Interviewer: What surface does the binder cover on this target? The target is Toxin Y4kP from Alphaproteobacteria, possibly one domain of it, and the binder is a 92-residue minibinder.
Target sequence: MDEIIWLDEALQDLDDIGSYIALDNVVAAEQVVRRIVEAVALLAWHPKIGRLTADEDTRRLVISGTPYIAFYRLRERIEILAIFHASRKWPEHL
Starting binder sequence: EEDYSVSFSINSPYASNILIIVIIKMIQALKKVRDLESKEEKIEVFRKARDEVKREILERFDLEDKEDYEEAVKVAKRLAERYIEKIRKENE

Structure prediction before any mutation:
């Protein structure tokens, strides 16, 4: 089982997502945060399940049941780089 | 002096649950500060949230070693300080 590391930017994204949703619905915020963290945790068992992006190094994992996508890369540990909303424009190399 | 882009890694079956607890505690703190006007009171809410994470983790999980516990506390501190800095900069 591969170890997962959340880089600081990804932790900030998770916190921002939770706080944004919590403005309207704290319970929904907690549920979305849980779904994101649990989906990312499964990468320890299935590290290559996310699709390679255009840079051929970063992978993307759609978080089921949410509009969010986790971006990660495989190193000595699985590094979680960012969590973006699916409708957001992101750098074209991803 | 720490240069970390690296934030959270716990070699424990509880790692995901711990991260969820930290984030949810910060969300709950945000709810508490909505109706506060004093910067000092808002800051204290986040300091208490950080400390409550510490207690909750100790009460709920039998972590393998002190290093895992210290990593969880480090994340709680970082997120609490992020909110504290935002509060300090209000109306500047």
């Amino acid at each position: 089982m591969d170890e997962i590391i959340w880089l600081d930017e990804a932790l900030q994204d998770l916190d921002d997502i939770g706080s944004y949703i919590a403005l309207d619905n704290v319970v929904a915020a907690e549920q979305v945060v849980r779904r994101i963290v649990e989906a990312v945790a499964l990468l320890a068992w299935h590290p290559k399940i996310g699709r390679l992006t255009a840079d051929e190094d970063t992978r993307r994992l759609v978080i089921s049941g949410t509009p969010y996508i986790a971006f990660y890369r495989l190193r000595e540990r699985i590094e979680i780089l960012a969590i973006f909303h699916a409708s957001r424009k992101w750098p074209e190399h991803l | 002096e720490e240069d970390y882009s690296v934030s959270f890694s716990i070699n424990s079956p509880y790692a995901s649950n711990i991260l969820i607890i930290v984030i949810i505690k910060m969300i709950q703190a945000l709810k508490k500060v909505r109706d506060l006007e004093s910067k000092e009171e808002k800051i204290e809410v986040f300091r208490k949230a950080r400390d409550e994470v510490k207690r909750e983790i100790l009460e709920r999980f039998d972590l393998e070693d002190k290093e895992d516990y210290e990593e969880a506390v480090k994340v709680a501190k970082r997120l609490a300080e992020r909110y504290i800095e935002k509060i300090r900069k209000e109306n500047e």

Designer: Mostly a helical face, with a short strand beside it. On the target, Leu11, Leu14, Val33 and Val37 offer greasy ground, while Asp8, Asp15 and Asp16 make a strongly acidic patch. The target strand, Ile4 to Trp6, runs along one edge. The binder meets all this with its first strand, first helix and third helix. Binder Phe8 pairs backbone to backbone with target Trp6, Leu19 sits among the greasy residues, and Arg78 and Arg82 face the acids. Every structure and every binding outcome discussed here is a model's prediction, not a laboratory result.

Interviewer: Round one makes two substitutions in the binder: asparagine 11 to lysine and isoleucine 23 to methionine. What do the old residues do?

Designer: Asn11, in a loop, only grazes target Glu3. Ile23, on the first helix, rests against target Leu14, Asp15 and Val33. With both changes, predicted binding is stronger, so Lys11 and Met23 are carried forward in the current lead. Met23 keeps all three of its neighbors, and Lys11 still only grazes Glu3. A positive charge near Glu3 is plausibly favorable, but the pair can't be separated here.

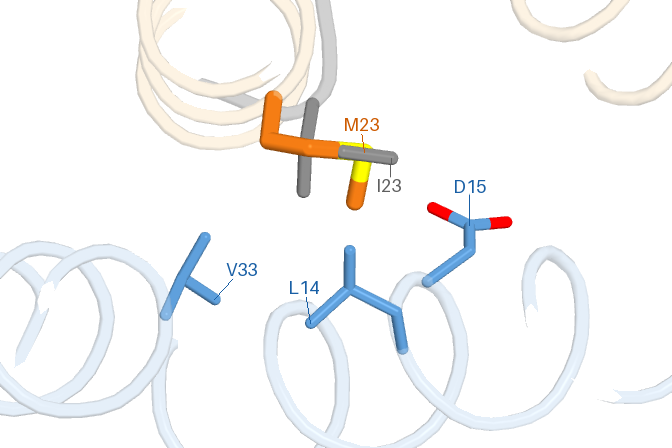
Isoleucine 23 to methionine on the binder, old side chain gray and new one orange, beside target Leu14, Asp15 and Val33 in blue. Throughout, dashed lines are the polar contacts of just the one model drawn; the text follows the consensus of the predictions, so the two can differ.

Interviewer: Round two puts in two aromatics: serine 16 to phenylalanine and lysine 31 to phenylalanine. Does the surface have room for them?

Designer: Ser16 merely brushes target Val37 and Ala41, and Lys31 lies against target Val26. The double change is predicted to bind far more weakly, so neither substitution is kept. Yet Phe16 now reaches target Ile4 and Ala41, and Phe31 still covers Val26. The contacts alone don't explain the loss. Phe16 is much bulkier than serine, which may be a strain.

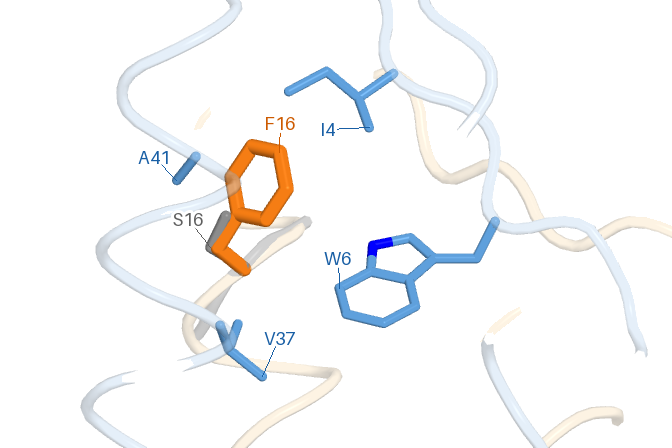
Serine 16 to phenylalanine on the binder, near target Ile4, Trp6, Val37 and Ala41.

Interviewer: Round three takes isoleucine 24 to glutamate and arginine 34 to valine, both on the binder's first helix. What is at stake?

Designer: Ile24 leans on target Glu30. Binder Arg34 hydrogen-bonds through its side chain to the backbone of target Ala22 and Leu23. Predicted binding is essentially unchanged, and the current lead stays. Glu24 still touches Glu30 and gains a salt bridge to the target's own Arg34, while Val34 holds no lasting contact. One reading is that the new charge pair offsets the lost hydrogen bonds.

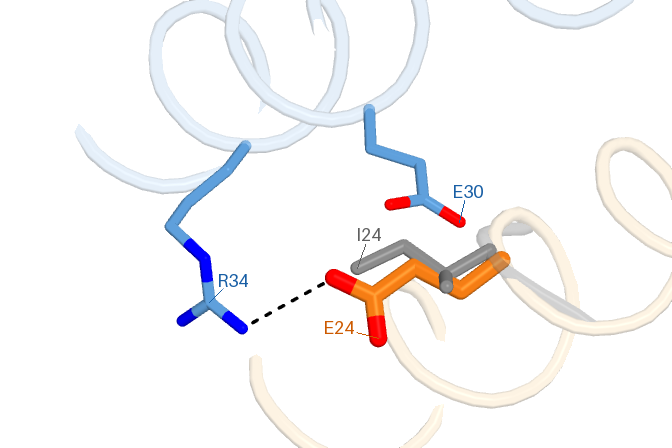
Isoleucine 24 to glutamate on the binder, with target Glu30 and Arg34.

Interviewer: Round four tries leucine 19 to tyrosine and arginine 82 to glutamate. What do those two touch?

Designer: Leu19 nestles against target Trp6, Leu14 and Val37. Arg82, on the third helix, lies over target Gln12, with Asp15 and Asp16 close by. Here the predicted loss is large, and both substitutions are dropped. The model can't place either new side chain with confidence, so there are no new contacts to read. Glutamate would bring negative charge to an already acidic patch, a likely problem, though Tyr19 may share the blame.

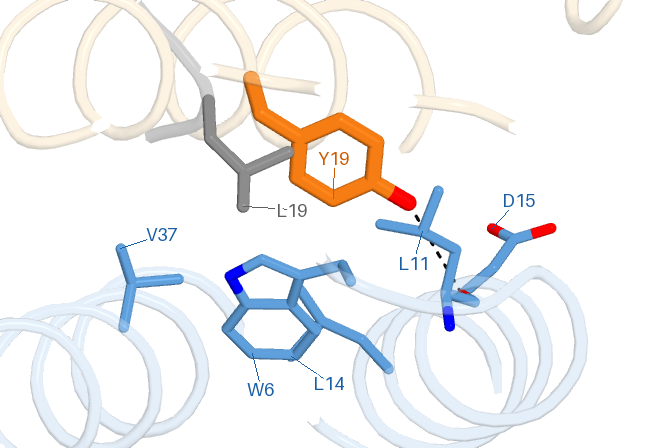
Leucine 19 to tyrosine on the binder, with target Trp6, Leu11, Leu14, Asp15 and Val37.

Interviewer: In round five, isoleucine 24 becomes lysine and arginine 82 becomes phenylalanine. So position 82 is now neutral rather than negative?

Designer: Yes. Ile24 again starts against target Glu30, and Arg82 against Gln12. The result is predicted to bind much more weakly than the current lead, which is unchanged. Once more, neither new side chain has a trustworthy position. Phenylalanine can't supply the positive charge that suits nearby Asp15 and Asp16, which may matter, but Lys24 changes at the same time.

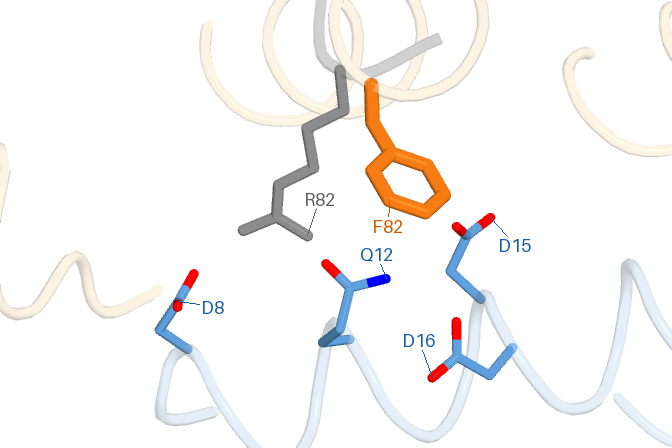
Arginine 82 to phenylalanine on the binder, near target Asp8, Gln12, Asp15 and Asp16.

Interviewer: Round six changes phenylalanine 8 to asparagine and arginine 34 to leucine. What does the strand residue contribute?

Designer: Phe8 bonds backbone to backbone with target Trp6, and its ring covers Trp6 and Leu11. Arg34 holds the backbone of Ala22 and Leu23. Predicted binding is far weaker, and the lead keeps its Phe8 and Arg34. Neither replacement finds a lasting partner, and binder Ser7 and Tyr83 also lose contacts, with target Ile5 and Asp15. Small, polar asparagine is a poor stand-in for an aromatic ring on greasy ground. Round three also gives up the Arg34 contacts without a clear cost, which points suspicion at position 8.

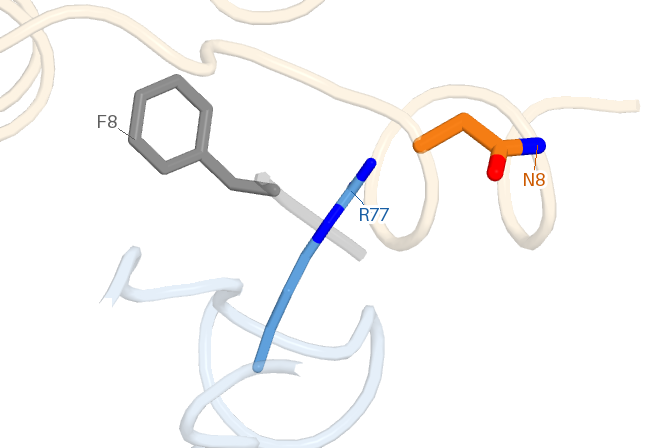
Phenylalanine 8 to asparagine on the binder, the earlier binder laid over the new pose, with target Arg77.

Interviewer: Round seven returns methionine 23 to isoleucine and also makes isoleucine 24 to threonine. What might shift?

Designer: Met23 touches target Leu14, Asp15 and Val33, and Ile24 touches Glu30. The pair brings a predicted loss, so Met23 and Ile24 remain. Both new residues keep the old contacts, and binder Ile27 and Val75 even gain some, with target Val26 and Leu11. The contact list therefore doesn't account for the result. Threonine is smaller and more polar than isoleucine, which could play a part.

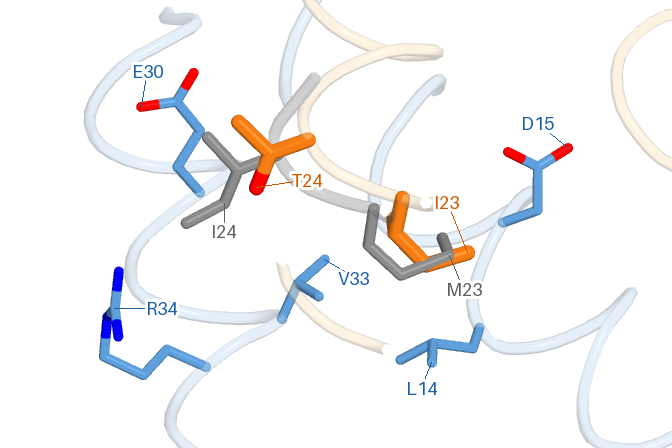
Methionine 23 to isoleucine and isoleucine 24 to threonine on the binder, with target Leu14, Asp15, Glu30, Val33 and Arg34.

Interviewer: Round eight pairs serine 7 to isoleucine with tyrosine 83 to histidine. Where do they sit?

Designer: Ser7 is in the loop before the first strand, against target Ile5 and Leu7. Tyr83, on the third helix, hydrogen-bonds to target Asp15 and rests on it. Together the changes give a predicted gain, and Ile7 and His83 join the current lead. His83 keeps both interactions with Asp15, while Ile7 only skims Ile5. Elsewhere, binder Val75 meets Leu11, and Lys86 forms a salt bridge with Asp16. That opposite-charge pair may help, but the gain can't be assigned to either substitution.

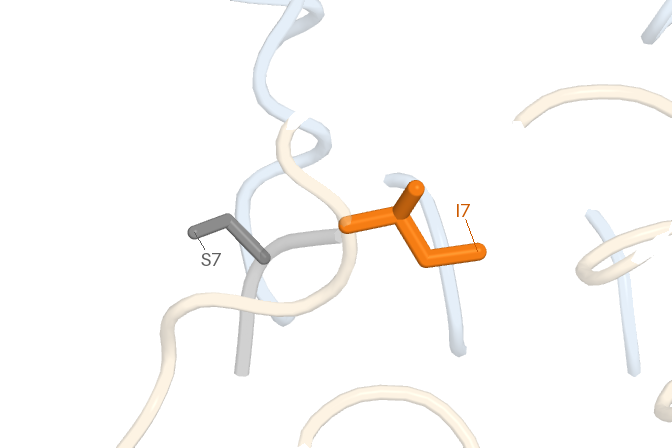
Serine 7 to isoleucine on the binder, the earlier binder laid over the new pose.

Interviewer: Round nine asks about serine 9 to arginine and leucine 19 to alanine. How busy are those positions?

Designer: Ser9 just grazes target Glu3 and Ile4. Leu19 is busier, pressed against Trp6, Leu11 and Val37. The double change is predicted to bind far more weakly, and it goes no further. Arg9 now lies on Ile5 but comes close to target Arg77, a like charge. Ala19 only skims Val37. Some contacts appear elsewhere, including binder Leu79 with Leu11, without rescuing the design. Alanine is probably too short to fill leucine's place, though Arg9 may also hurt.

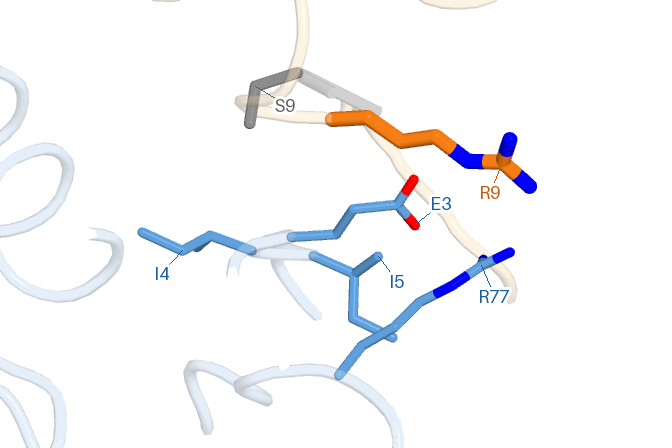
Serine 9 to arginine on the binder, with target Glu3, Ile4, Ile5 and Arg77.

Interviewer: Round ten trims the first helix: isoleucine 27 to alanine and leucine 30 to alanine. What do the larger side chains cover?

Designer: Ile27 spans target Gly18, Ala29, Glu30 and Val33, while Leu30 sits on Ser19. Shortening both makes predicted binding stronger, and Ala27 and Ala30 enter the current lead. Ala27 keeps only Gly18, and Ala30 keeps Ser19. Meanwhile binder Ile10 reaches Ile4, Met23 reaches Leu11, and Arg82 hydrogen-bonds to Gln12. Perhaps the smaller side chains let the rest of the binder settle closer.

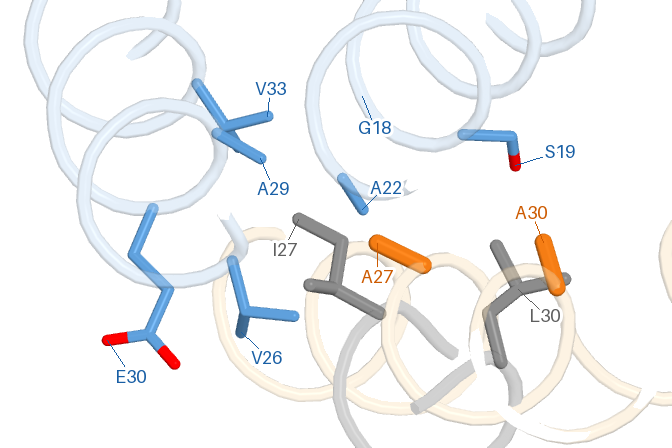
Isoleucine 27 to alanine and leucine 30 to alanine on the binder, with target Gly18, Ser19, Ala22, Val26, Ala29, Glu30 and Val33.

Interviewer: In round eleven, isoleucine 24 becomes leucine and arginine 78 becomes tyrosine. Does Arg78 have a charged partner?

Designer: It does: a salt bridge with target Asp8. Ile24 is still against Glu30. The prediction barely moves, so the lead stands. Leu24 keeps Glu30, and Tyr78 covers Asp8 and Gln12 and hydrogen-bonds to Gln12. Those contacts may make up for the lost charge pair, even though Leu19 lets go of Leu11 and Arg82 gives up its hydrogen bond to Gln12.

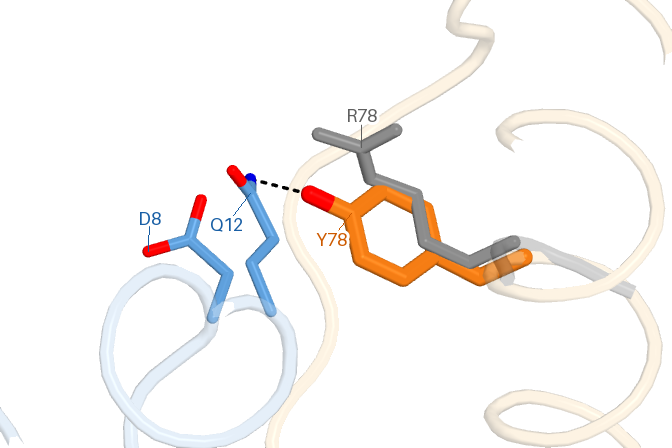
Arginine 78 to tyrosine on the binder, with target Asp8 and Gln12.

Interviewer: Round twelve keeps the charge at position 86, with lysine 86 to arginine, and again takes isoleucine 24 to leucine. What do they hold?

Designer: Lys86 pairs with target Asp16, and Ile24 touches Glu30. Predicted binding comes out level with the current lead, which is retained. Arg86 preserves the salt bridge, and Leu24 preserves the Glu30 contact. Similar size and charge at these positions would fit so flat a result.

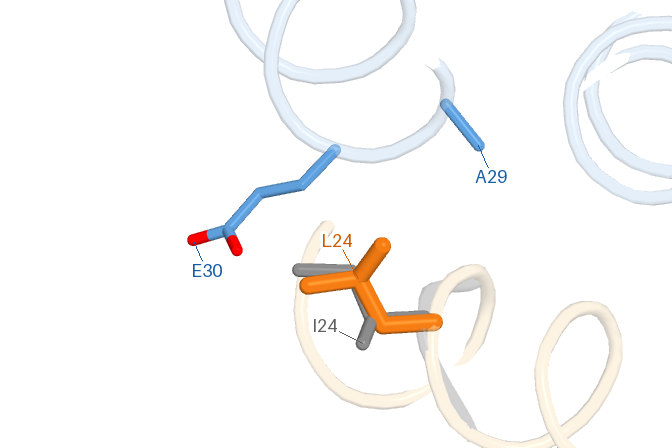
Isoleucine 24 to leucine on the binder, with target Ala29 and Glu30.

Interviewer: Round thirteen combines tyrosine 4 to glutamate with arginine 34 to histidine. Is either residue well anchored?

Designer: Tyr4, in a loop, only brushes target Asp8. Arg34 rests on Leu23 and hydrogen-bonds to its backbone. No real change is predicted, and neither substitution is adopted. Glu4 has no durable contact, and His34 keeps Leu23 but loses the hydrogen bond. Tyr4 has little contact to lose, which may be why its replacement is tolerated.

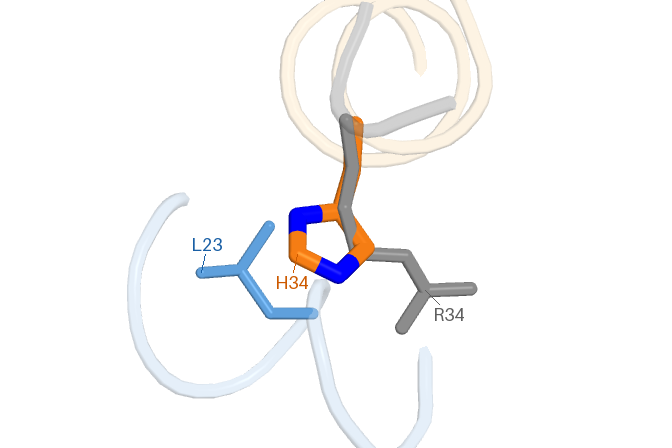
Arginine 34 to histidine on the binder, with target Leu23.

Interviewer: Round fourteen repeats tyrosine 4 to glutamate and adds isoleucine 24 to phenylalanine. Can position 24 take a ring?

Designer: The starting contacts are Tyr4's light touch on Asp8 and Ile24's hold on Glu30. The two designs are predicted to bind about equally well, and the lead is kept. Phe24 covers both Val26 and Glu30, Glu4 finds nothing steady, and Leu19 gains Leu14. The larger ring gets more contact, but without a predicted benefit.

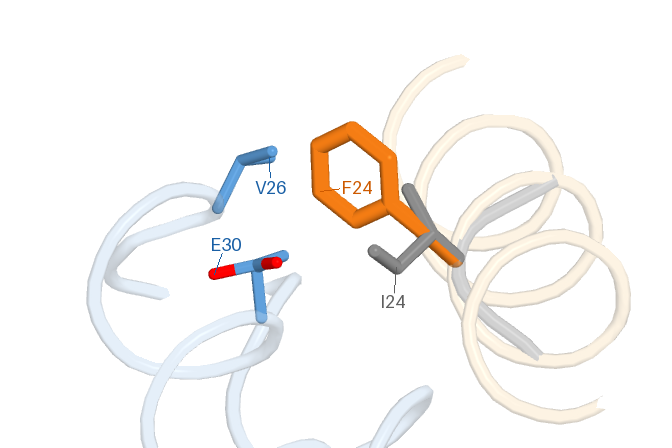
Isoleucine 24 to phenylalanine on the binder, with target Val26 and Glu30.

Interviewer: Round fifteen takes methionine 26 to leucine and leucine 79 to tyrosine. What are their roles?

Designer: Met26 skims target Asp15 and Ser19, and Leu79 lies against Asp15. Predicted binding is weaker, so both original residues stay. Tyr79 hydrogen-bonds to Asp8 and to its backbone and covers Leu11 and Gln12, while Leu26 touches no more than before. But Phe8 and Val75 lose Leu11, and Met23 loses Val33. The bulkier tyrosine may be gaining its contacts at its neighbors' expense.

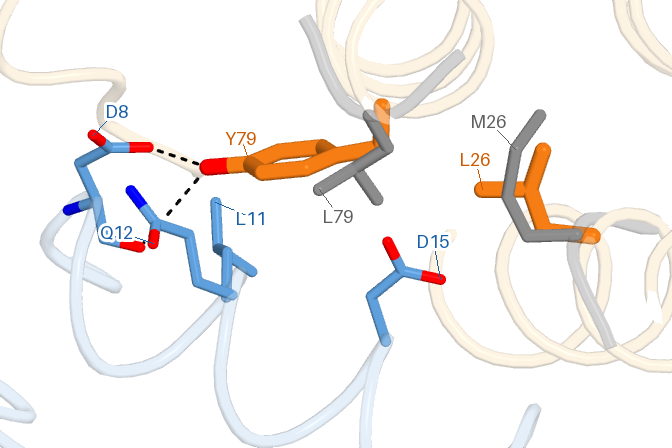
Leucine 79 to tyrosine and methionine 26 to leucine on the binder, with target Asp8, Leu11, Gln12 and Asp15.

Interviewer: Round sixteen revisits lysine 31 to phenylalanine, now beside glutamine 28 to methionine. What happens at that end of the helix?

Designer: Gln28 only skims target Val26 and Glu30, and Lys31 covers Val26. This time the prediction stays flat, and the lead doesn't change. Phe31 spreads over Ala22 and Val26, and Met28 just grazes Val26. Since Phe31 is tolerated here, Phe16 looks the likelier culprit in round two, though the surrounding design has changed since then.

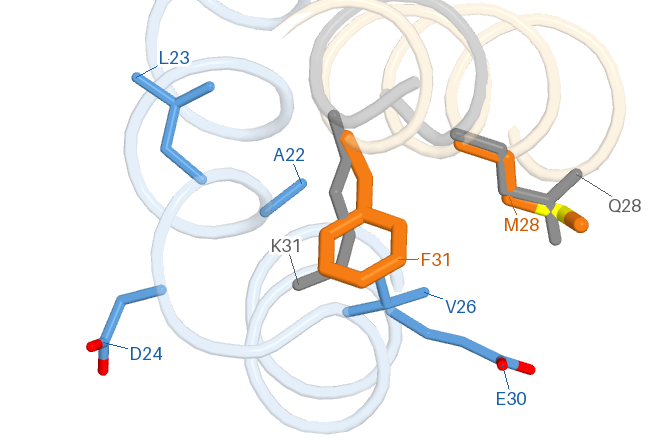
Lysine 31 to phenylalanine and glutamine 28 to methionine on the binder, with target Ala22, Leu23, Asp24, Val26 and Glu30.

Interviewer: Round seventeen makes methionine 23 to tyrosine and arginine 78 to glutamate. What does the lead have there?

Designer: Met23 touches Leu11, Leu14, Asp15 and Val33, and Arg78 pairs with Asp8. The substitutions bring a predicted loss and are left out. Tyr23 keeps every contact and adds a hydrogen bond to the backbone of Leu11. Glu78 holds nothing, and Arg82 moves its salt bridge to Asp8, leaving Asp15, Asp16 and Gln12. A negative residue facing Asp8 is a reasonable suspect, though Tyr23 can't be cleared.

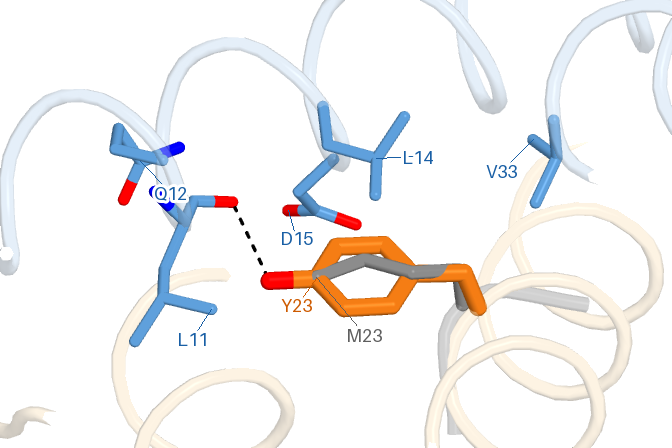
Methionine 23 to tyrosine on the binder, with target Leu11, Gln12, Leu14, Asp15 and Val33.

Interviewer: Which design is the overall best, then?

Designer: The lead from round ten, carrying Ile7, Lys11, Met23, Ala27, Ala30 and His83. It is predicted to bind far more tightly than the starting design, with a confidently modeled interface.
Final binder sequence: EEDYSVIFSIKSPYASNILIIVMIKMAQAAKKVRDLESKEEKIEVFRKARDEVKREILERFDLEDKEDYEEAVKVAKRLAERHIEKIRKENE

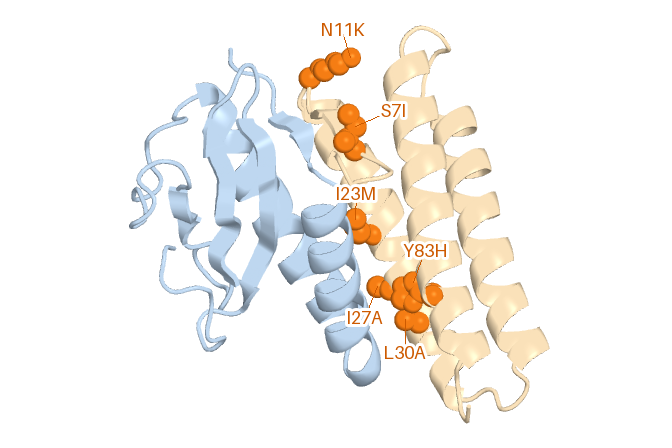
The whole final complex, target pale blue and binder pale orange, with the side chains that differ from the start as orange spheres.

Interviewer: What does this target want from a binder?

Designer: The predictions favor a greasy core and a positive rim. In the core, keep an aromatic at position 8 and leucine at 19; every round that replaces either one shows a large predicted loss, though always with a second substitution. Methionine suits 23 better than isoleucine or tyrosine in the pairs tried. Small alanines at 27 and 30 come with a gain.

Facing Asp15 and Asp16, arginine at 82 looks important, and lysine or arginine serves at 86. Histidine at 83 keeps its hold on Asp15. Position 78 accepts arginine or tyrosine, while glutamate there appears in a weaker design. Position 24 tolerates isoleucine, leucine, phenylalanine or glutamate, and positions 4 and 34 seem forgiving.

What to avoid, with the doubt that paired changes leave, is negative charge facing the acidic patch, arginine at 9 near target Arg77, and added bulk at 16 or 79. New contacts alone are no guarantee: several weaker designs gain some.